# Editing a minibinder against dephospho-CoA kinase

The target is dephospho-CoA kinase from Carboxylicivirga.

Target sequence: MSVGLTGGIGSGKTTVSKLIRILGYPVYEADVEAKKIISEDQSVKAKIINLLGEEAYDGTKYNRLFVAQKVFNDKALLQGLNDIVHPAVAKHFKDWKESHSNSEYVFQEAAILFENGSYLKFDKTILITSPEAIRVKRVMKRDNLSHKEVMARINNQWSDDKKMELADFSIQCDGYHLVIPQLLKVLKQL

Starting binder: MDPELLKALAKFFKGVIDIHDRDNPNDDDGSTKEMLPKIFAKHPEYREEVEERRRALMRILNQ

Backbone model:
Amino acid sequence: MSVGLTGGIGSGKTTVSKLIRILGYPVYEADVEAKKIISEDQSVKAKIINLLGEEAYDGTKYNRLFVAQKVFNDKALLQGLNDIVHPAVAKHFKDWKESHSNSEYVFQEAAILFENGSYLKFDKTILITSPEAIRVKRVMKRDNLSHKEVMARINNQWSDDKKMELADFSIQCDGYHLVIPQLLKVLKQL
Amino acid sequence: MDPELLKALAKFFKGVIDIHDRDNPNDDDGSTKEMLPKIFAKHPEYREEVEERRRALMRILNQ
């Protein structure tokens, strides 16, 4: 069974991912793996250079700032980049999942799961929720960002209420509700 | 499910995660894969208790 694990910025989804690993289940960290693929996969690198130019890489290193500026307000280039990266991550996850076929459950943690429709590929989904005020405080402290900068990132994602319409399960990571009792209840229902 | 045991286990593992996050505030790759190895490398005295309490969680899960 493959389970999608997601939550908005500062929601605590990484905390839940850590607990899942403590229980001994395999976790695929999609955003981490995407960065590795972009940096290390020569086929992906060649396609990105063909789309955005050689400045997309500074030697072997992905030029994140150049790419962000290049696709800024250019929907066609952003879509072209996503069309290169998303299939590569999807193939890598498929191979990873097959290599863990002896596990009853495998998890993919991703920041974006509902917004891009990828939730449809999982047997079940878990949404990690937290009140916006708590998420803002966590991200400001963690990333040393202003309130305005954090709100801009939050506003680029769907609300928890919208995501909850699609999620199979939710876990509150709010400092009041203990996460482990909720996680065990979800795992028993899978 | 014994609610006091579960509450104690939940508080314990929150503490484990807090120790990891304190020790690794700028984990650039964002991976959680090495959390327990990093904790045990820096705090080897925690290994037995962490393993015992993980087994207790798994017993509760498998009931």
């Amino acid at each position: 069974m493959s389970v999608g694990l997601t939550g908005g910025i500062g929601s605590g989804k990484t905390t839940v991912s850590k607990l899942i690993r403590i229980l001994g289940y395999p976790v695929y960290e999609a955003d981490v793996e995407a960065k590795k693929i972009i940096s290390e996969d020569q086929s992906v690198k060649a396609k990105i250079i063909n789309l955005l130019g050689e400045e997309a890489y500074d030697g072997t290193k992905y030029n994140r700032l150049f790419v962000a500026q290049k696709v800024f307000n250019d929907k066609a280039l952003l879509q072209g980049l996503n069309d290169i990266v998303h299939p590569a991550v999807a193939k890598h996850f498929k191979d990873w999942k097959e290599s863990h076929s002896n596990s009853e459950y495998v998890f993919q943690e991703a920041a974006i799961l509902f917004e891009n429709g990828s939730y449809l590929k999982f047997d079940k989904t878990i949404l990690i929720t937290s009140p916006e005020a708590i998420r803002v405080k966590r991200v400001m402290k963690r990333d040393n960002l202003s309130h305005k900068e954090v709100m801009a990132r939050i506003n680029n994602q769907w609300s928890d209420d919208k995501k909850m319409e699609l999620a199979d399960f939710s876990i509150q990571c709010d400092g009041y509700h203990l996460v482990i009792p909720q996680l065990l209840k979800v795992l028993k229902q899978l | 499910m014994d609610p006091e045991l579960l509450k104690a286990l939940a508080k314990f593992f929150k503490g484990v995660i807090d120790i990891h996050d304190r020790d690794n505030p700028n984990d650039d790759d964002g991976s959680t894969k090495e959390m327990l190895p990093k904790i045990f490398a820096k705090h080897p005295e925690y290994r037995e208790e962490v393993e015992e309490r993980r087994r207790a969680l798994m017993r509760i899960l498998n009931q």

All structures and binding effects here come from computation, and none has been measured.

## Helix contacts and the binder's loop

What happens with L36I/R54K, two conservative edits in binder helices 2 and 3?

Result: The pair is predicted to weaken binding. Both original residues graze target I22, but the variant cannot be placed reliably, so its contacts offer no explanation. The starting design remains the running best.

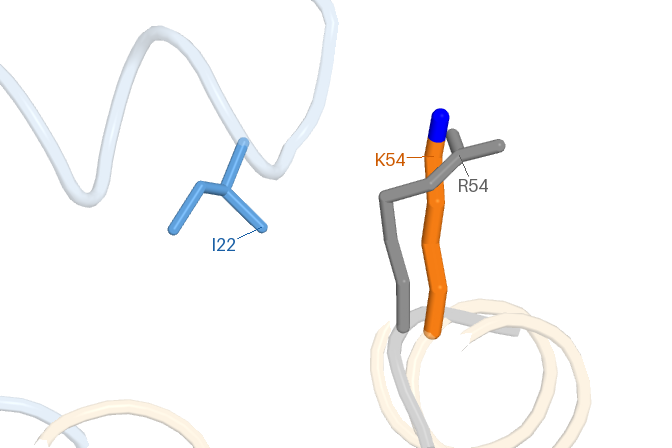
R54K beside target I22, with the old side chain gray, the new one orange and the target blue. These views use one predicted model apiece and draw its polar contacts as dashes; the text follows the consensus of the predictions, so the two can differ.

How does G30R/R54V/L61E, in the loop and helix 3, compare?

Result: The predicted effect is negative. Binder L61 originally rests against target Y25, L184 and L187. Glutamate would bring charge into that oily patch, a plausible cost, although the new pose is uncertain and three edits arrive together.

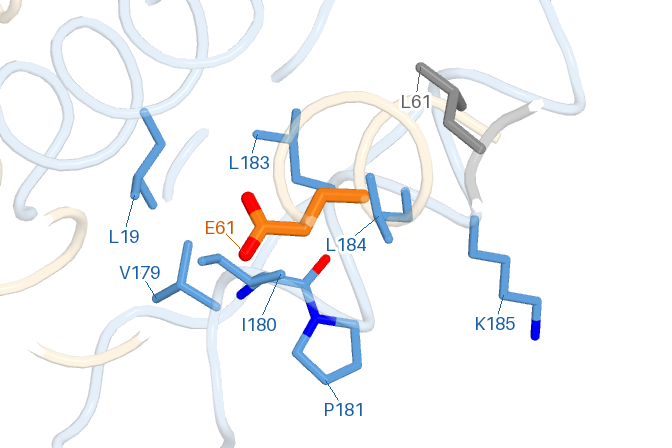
L61E overlaid on the earlier pose, near target I180, L183 and L184.

What about S31H/L36I/L57Y, which adds two rings?

Result: This step is predicted to diminish binding. Beforehand, binder S31 has no lasting partner, while L57 meets target L23. Tyrosine may fit that leucine pairing poorly, but no dependable pose confirms it.

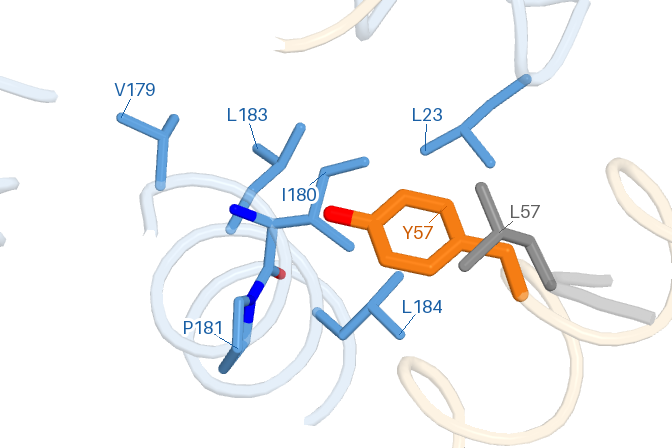
L57Y overlaid on the earlier pose, near target L23, I180 and L184.

Suppose helix 1 and the loop change together, through L6Y/K33L?

Result: Binding is predicted to weaken. Binder L6 starts against target P181, and binder K33 against target R21. The edits enlarge one side chain and remove the other's charge, and where either ends up is unclear.

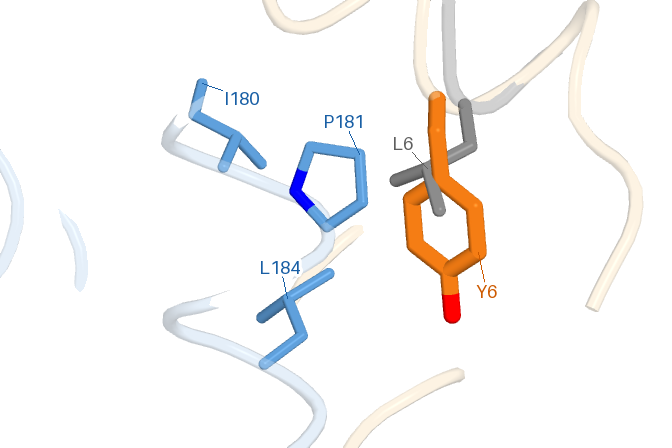
L6Y with target I180, P181 and L184.

How does that tyrosine fare within L6Y/A10V/S31N?

Result: The predicted effect is negative, with no trustworthy placement. Binder A10 originally brushes target L178 and I180, so extra bulk at positions 6 and 10 may crowd helix 1. Neither step isolates L6Y.

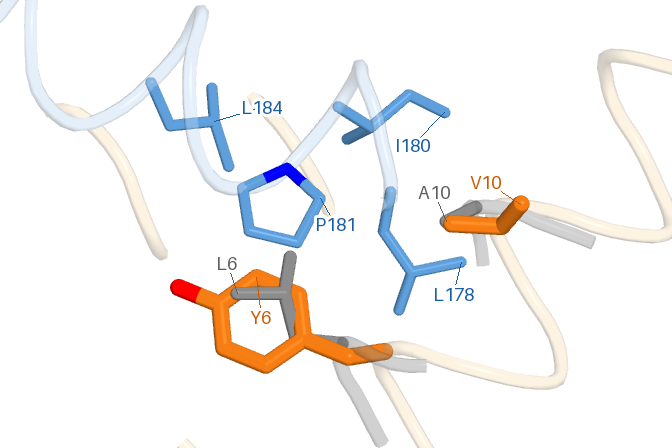
L6Y/A10V with target L178, I180, P181 and L184.

What do the two tryptophans of H20W/S31N/R54W bring?

Result: The combination is predicted to diminish binding. Of the three original binder residues, only R54 has even a light contact, with target I22. The variant's position is unresolved, and so is the cause.

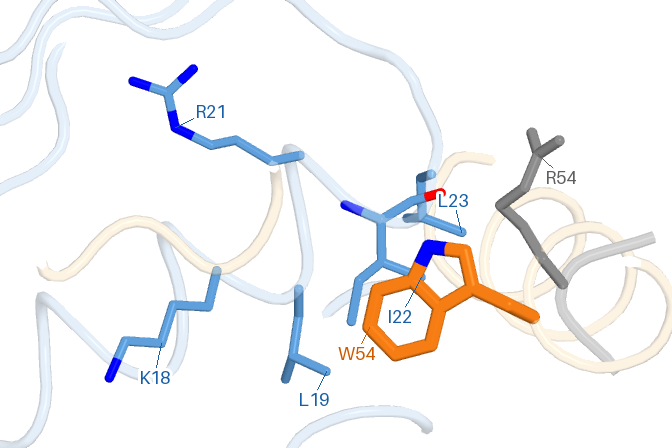
R54W overlaid on the earlier pose, near target R21, I22 and L23.

What follows from I17D/G30V, in helix 1 and the loop?

Result: Weaker binding is predicted, without a reliable pose. Binder I17 originally lies against target K18 and L19. Aspartate could attract the lysine but sacrifices nonpolar surface, while valine may restrict a loop that glycine leaves flexible.

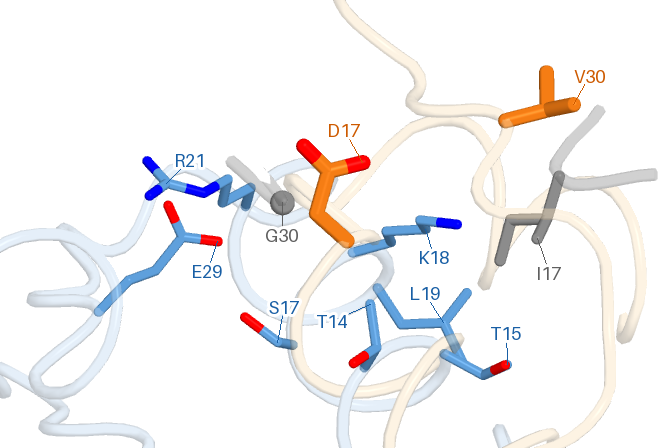
I17D/G30V overlaid on the earlier pose, near target K18, L19 and E29.

What if three leucines change at once, in L9S/L36F/L61H?

Result: The step is predicted to weaken binding. Binder L9 and L36 only skim target I180 and I22, respectively, whereas L61 occupies the patch around target L184. Histidine may be too polar there, though the new arrangement is uncertain.

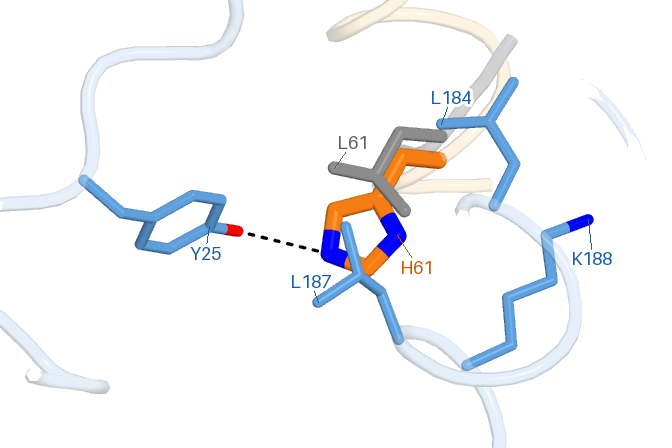
L61H with target Y25, L184, L187 and K188.

How does the binder respond when D21Y/K33G replaces two charges?

Result: The predicted effect is negative, and no clear pose emerges. Tyrosine cannot keep binder D21's salt bridge to target K18, and glycine has no side chain to lay against target R21. Either loss could matter.

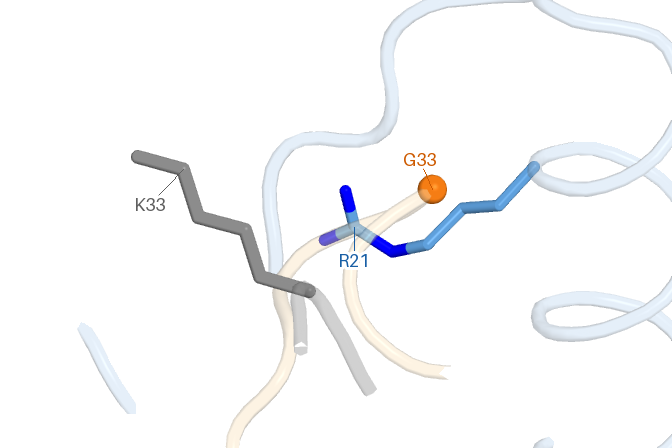
K33G overlaid on the earlier pose, beside target R21.

And M1Q/R54W, at the amino terminus and in helix 3?

Result: These edits are predicted to diminish binding. The original contacts, with target K188 and I22 respectively, are faint and the new ones undetermined, so they explain little. The running best is still the starting design.

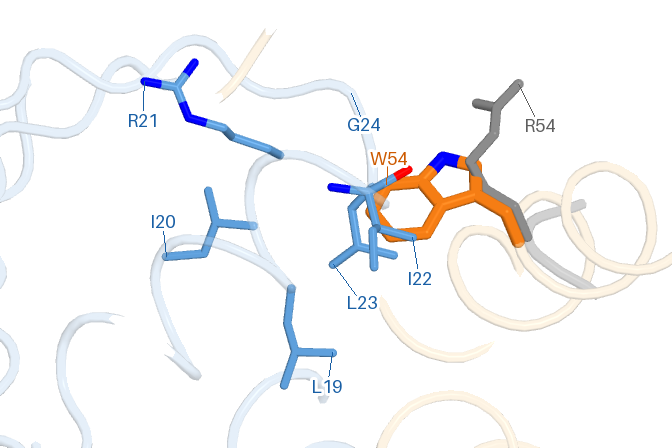
R54W overlaid on the earlier pose, near target L19, I22 and L23.

## Around target I180 and E29

What comes of A10D/K33R/I60L, spanning helix 1, the loop and helix 3?

Result: This step is predicted to strengthen binding greatly and becomes the running best. Where alanine only brushed the surface, binder D10 sits against target L178 and I180 and hydrogen bonds to the backbone of target V179 and I180. A carboxylate suits exposed backbone NH groups, which may explain part of the gain.

Binder R33 trades the lysine's packing for a backbone hydrogen bond with target R21, though it nears the like charge of target K36. Binder L60 retains the packing against target L184 and the backbone hydrogen bond to target K188. No edit can take sole credit.

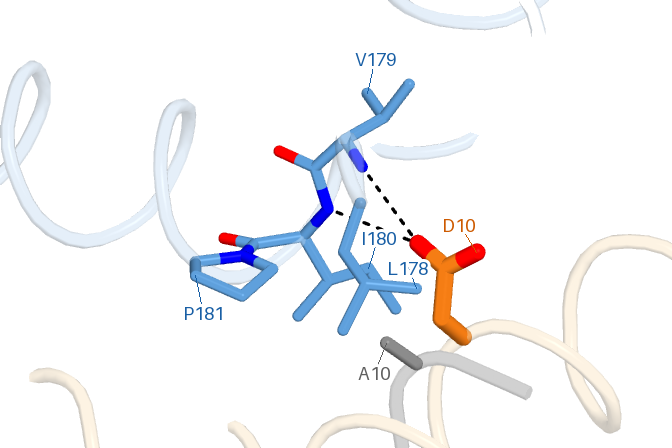
A10D with target L178, V179, I180 and P181.

On this background, what does T32N/Y46L do?

Result: It is predicted to boost binding, and both edits carry forward. In the loop, binder N32 keeps a hydrogen bond to target E29 but loses threonine's packing there and its backbone bond to target R21. Position 46, in helix 3, has no consistent target contact before or after. The contacts do not account for the gain.

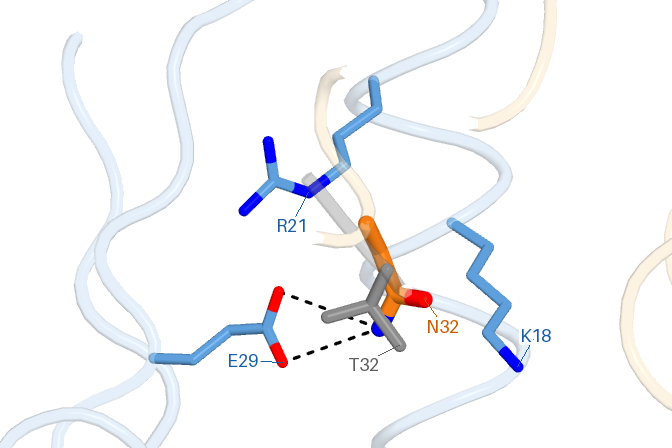
T32N with target K18, R21 and E29.

## The target helix around I22

What if threonine returns alongside two aromatics, in N32T/M35W/R53F?

Result: The predicted effect is positive, giving a new running best. Binder T32 hydrogen bonds to target S17, R21 and E29 and leans on target K18. In helix 2, W35 covers target K18 and I22, as methionine did. In helix 3, F53 reaches target L19, I22 and I180, where arginine had no stable contact.

Elsewhere, binder M1 gains target P181 and binder F13 gains target T15 and K18, while D10 loses its backbone hydrogen bonds and its packing against target I180. Better coverage of nonpolar surface plausibly helps outweigh those losses.

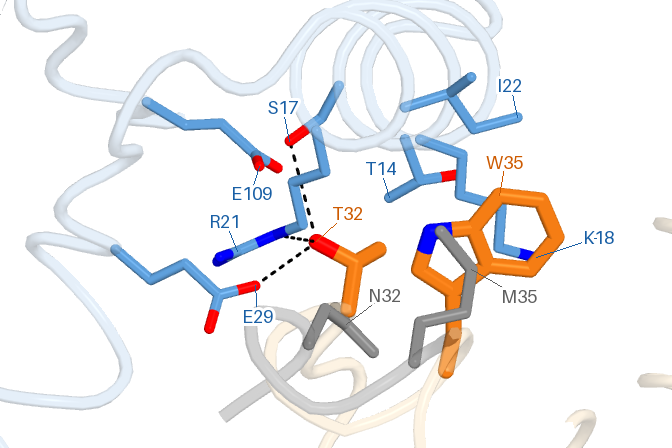
N32T/M35W with target S17, K18, R21, I22 and E29.

How does N26D/R33A/R54K, which makes the loop more acidic, compare?

Result: Predicted binding is essentially unchanged, and the running best stays. Binder position 26 makes no lasting contact either way. A33 gives up arginine's salt bridge to target E33, present in the running best, but also escapes the like charge of target K36, so the two may cancel. Binder K54 preserves the packing that R54 now makes against target I22 and L23.

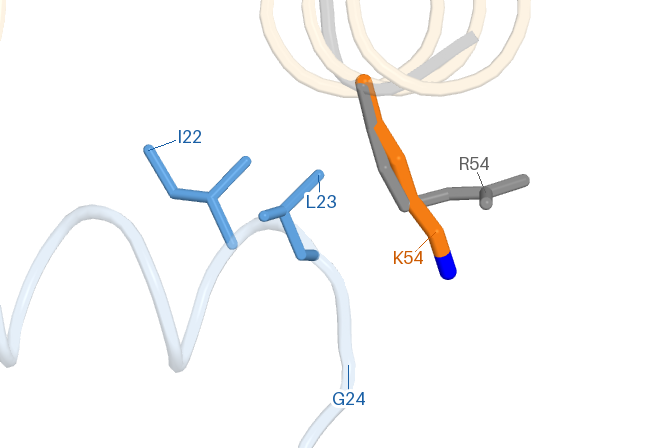
R54K with target I22, L23 and G24.

What happens across helices 2 and 3 with W35N/L36E/R54W?

Result: Binding is predicted to weaken sharply, and the variant has no credible placement. All three replaced binder residues press against target I22 in the running best. Asparagine and glutamate probably cover that nonpolar side chain poorly, and R54W may contribute too.

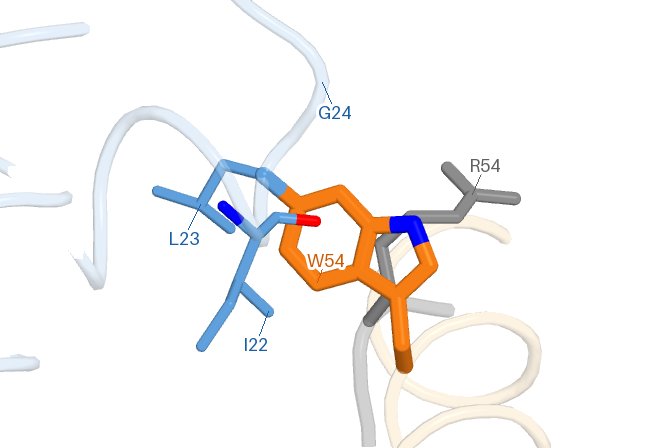
R54W with target I22, L23 and G24.

And if nonpolar side chains change shape, as in L36V/V50W/L57M?

Result: The predicted effect is strongly negative, so the running best stands. The shorter binder V36 loses target I22, while W50 keeps it and M57 still meets target L23 and I180. Binder F53 loses target L19, R54 loses target L23, and T32 loses its backbone bond to target R21.

Binder D10 regains its bond to target V179, and binder M58 and L61 pick up target L23 and Y25, respectively, apparently without compensating. The new shapes may shift how the helices sit.

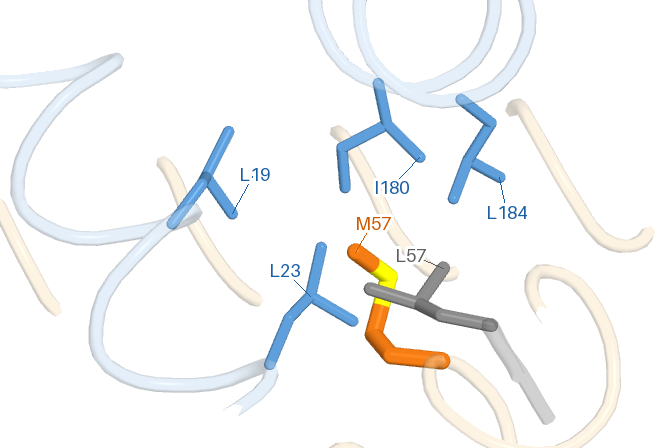
L57M with target L19, L23, I180 and L184.

## The whole interface

The overall best carries A10D/K33R/M35W/Y46L/R53F/I60L and is predicted to bind far more strongly than the start.

Final binder: MDPELLKALDKFFKGVIDIHDRDNPNDDDGSTREWLPKIFAKHPELREEVEEFRRALMRLLNQ

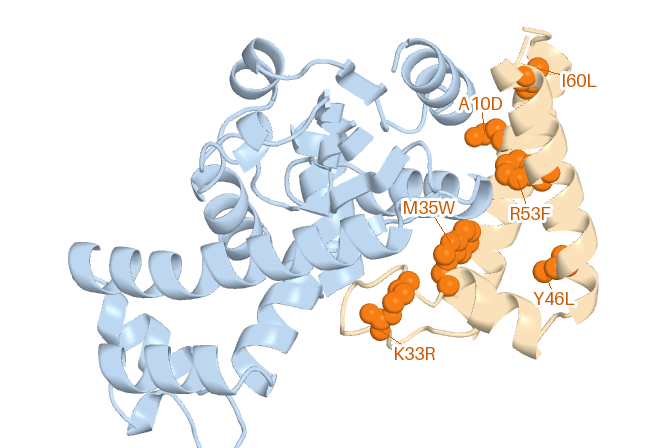
The final complex, with the target pale blue, the binder pale orange and side chains that differ from the start as orange spheres.

The predictions favor nonpolar coverage of target L19, I22, L23 and I180, supplied by aromatic binder F13, W35 and F53 and aliphatic L36, V50 and L57. Arginine or lysine at binder position 54 can pack alongside. Binder L6 covers target P181, and L60 and L61 extend the interface around target L184.

Among polar contacts, the favored design has binder S31 and T32 hydrogen bonding to target E29, with N32 also workable. It keeps aspartate at position 10, whose backbone bonds depend on the surrounding design.

The predictions discourage polar replacements at binder positions 17, 35, 36 and 61, tyrosine at 6, tryptophan at 54, and reshaping 36, 50 and 57 together. Each caution comes from combined edits, so the blame for any single residue remains an inference.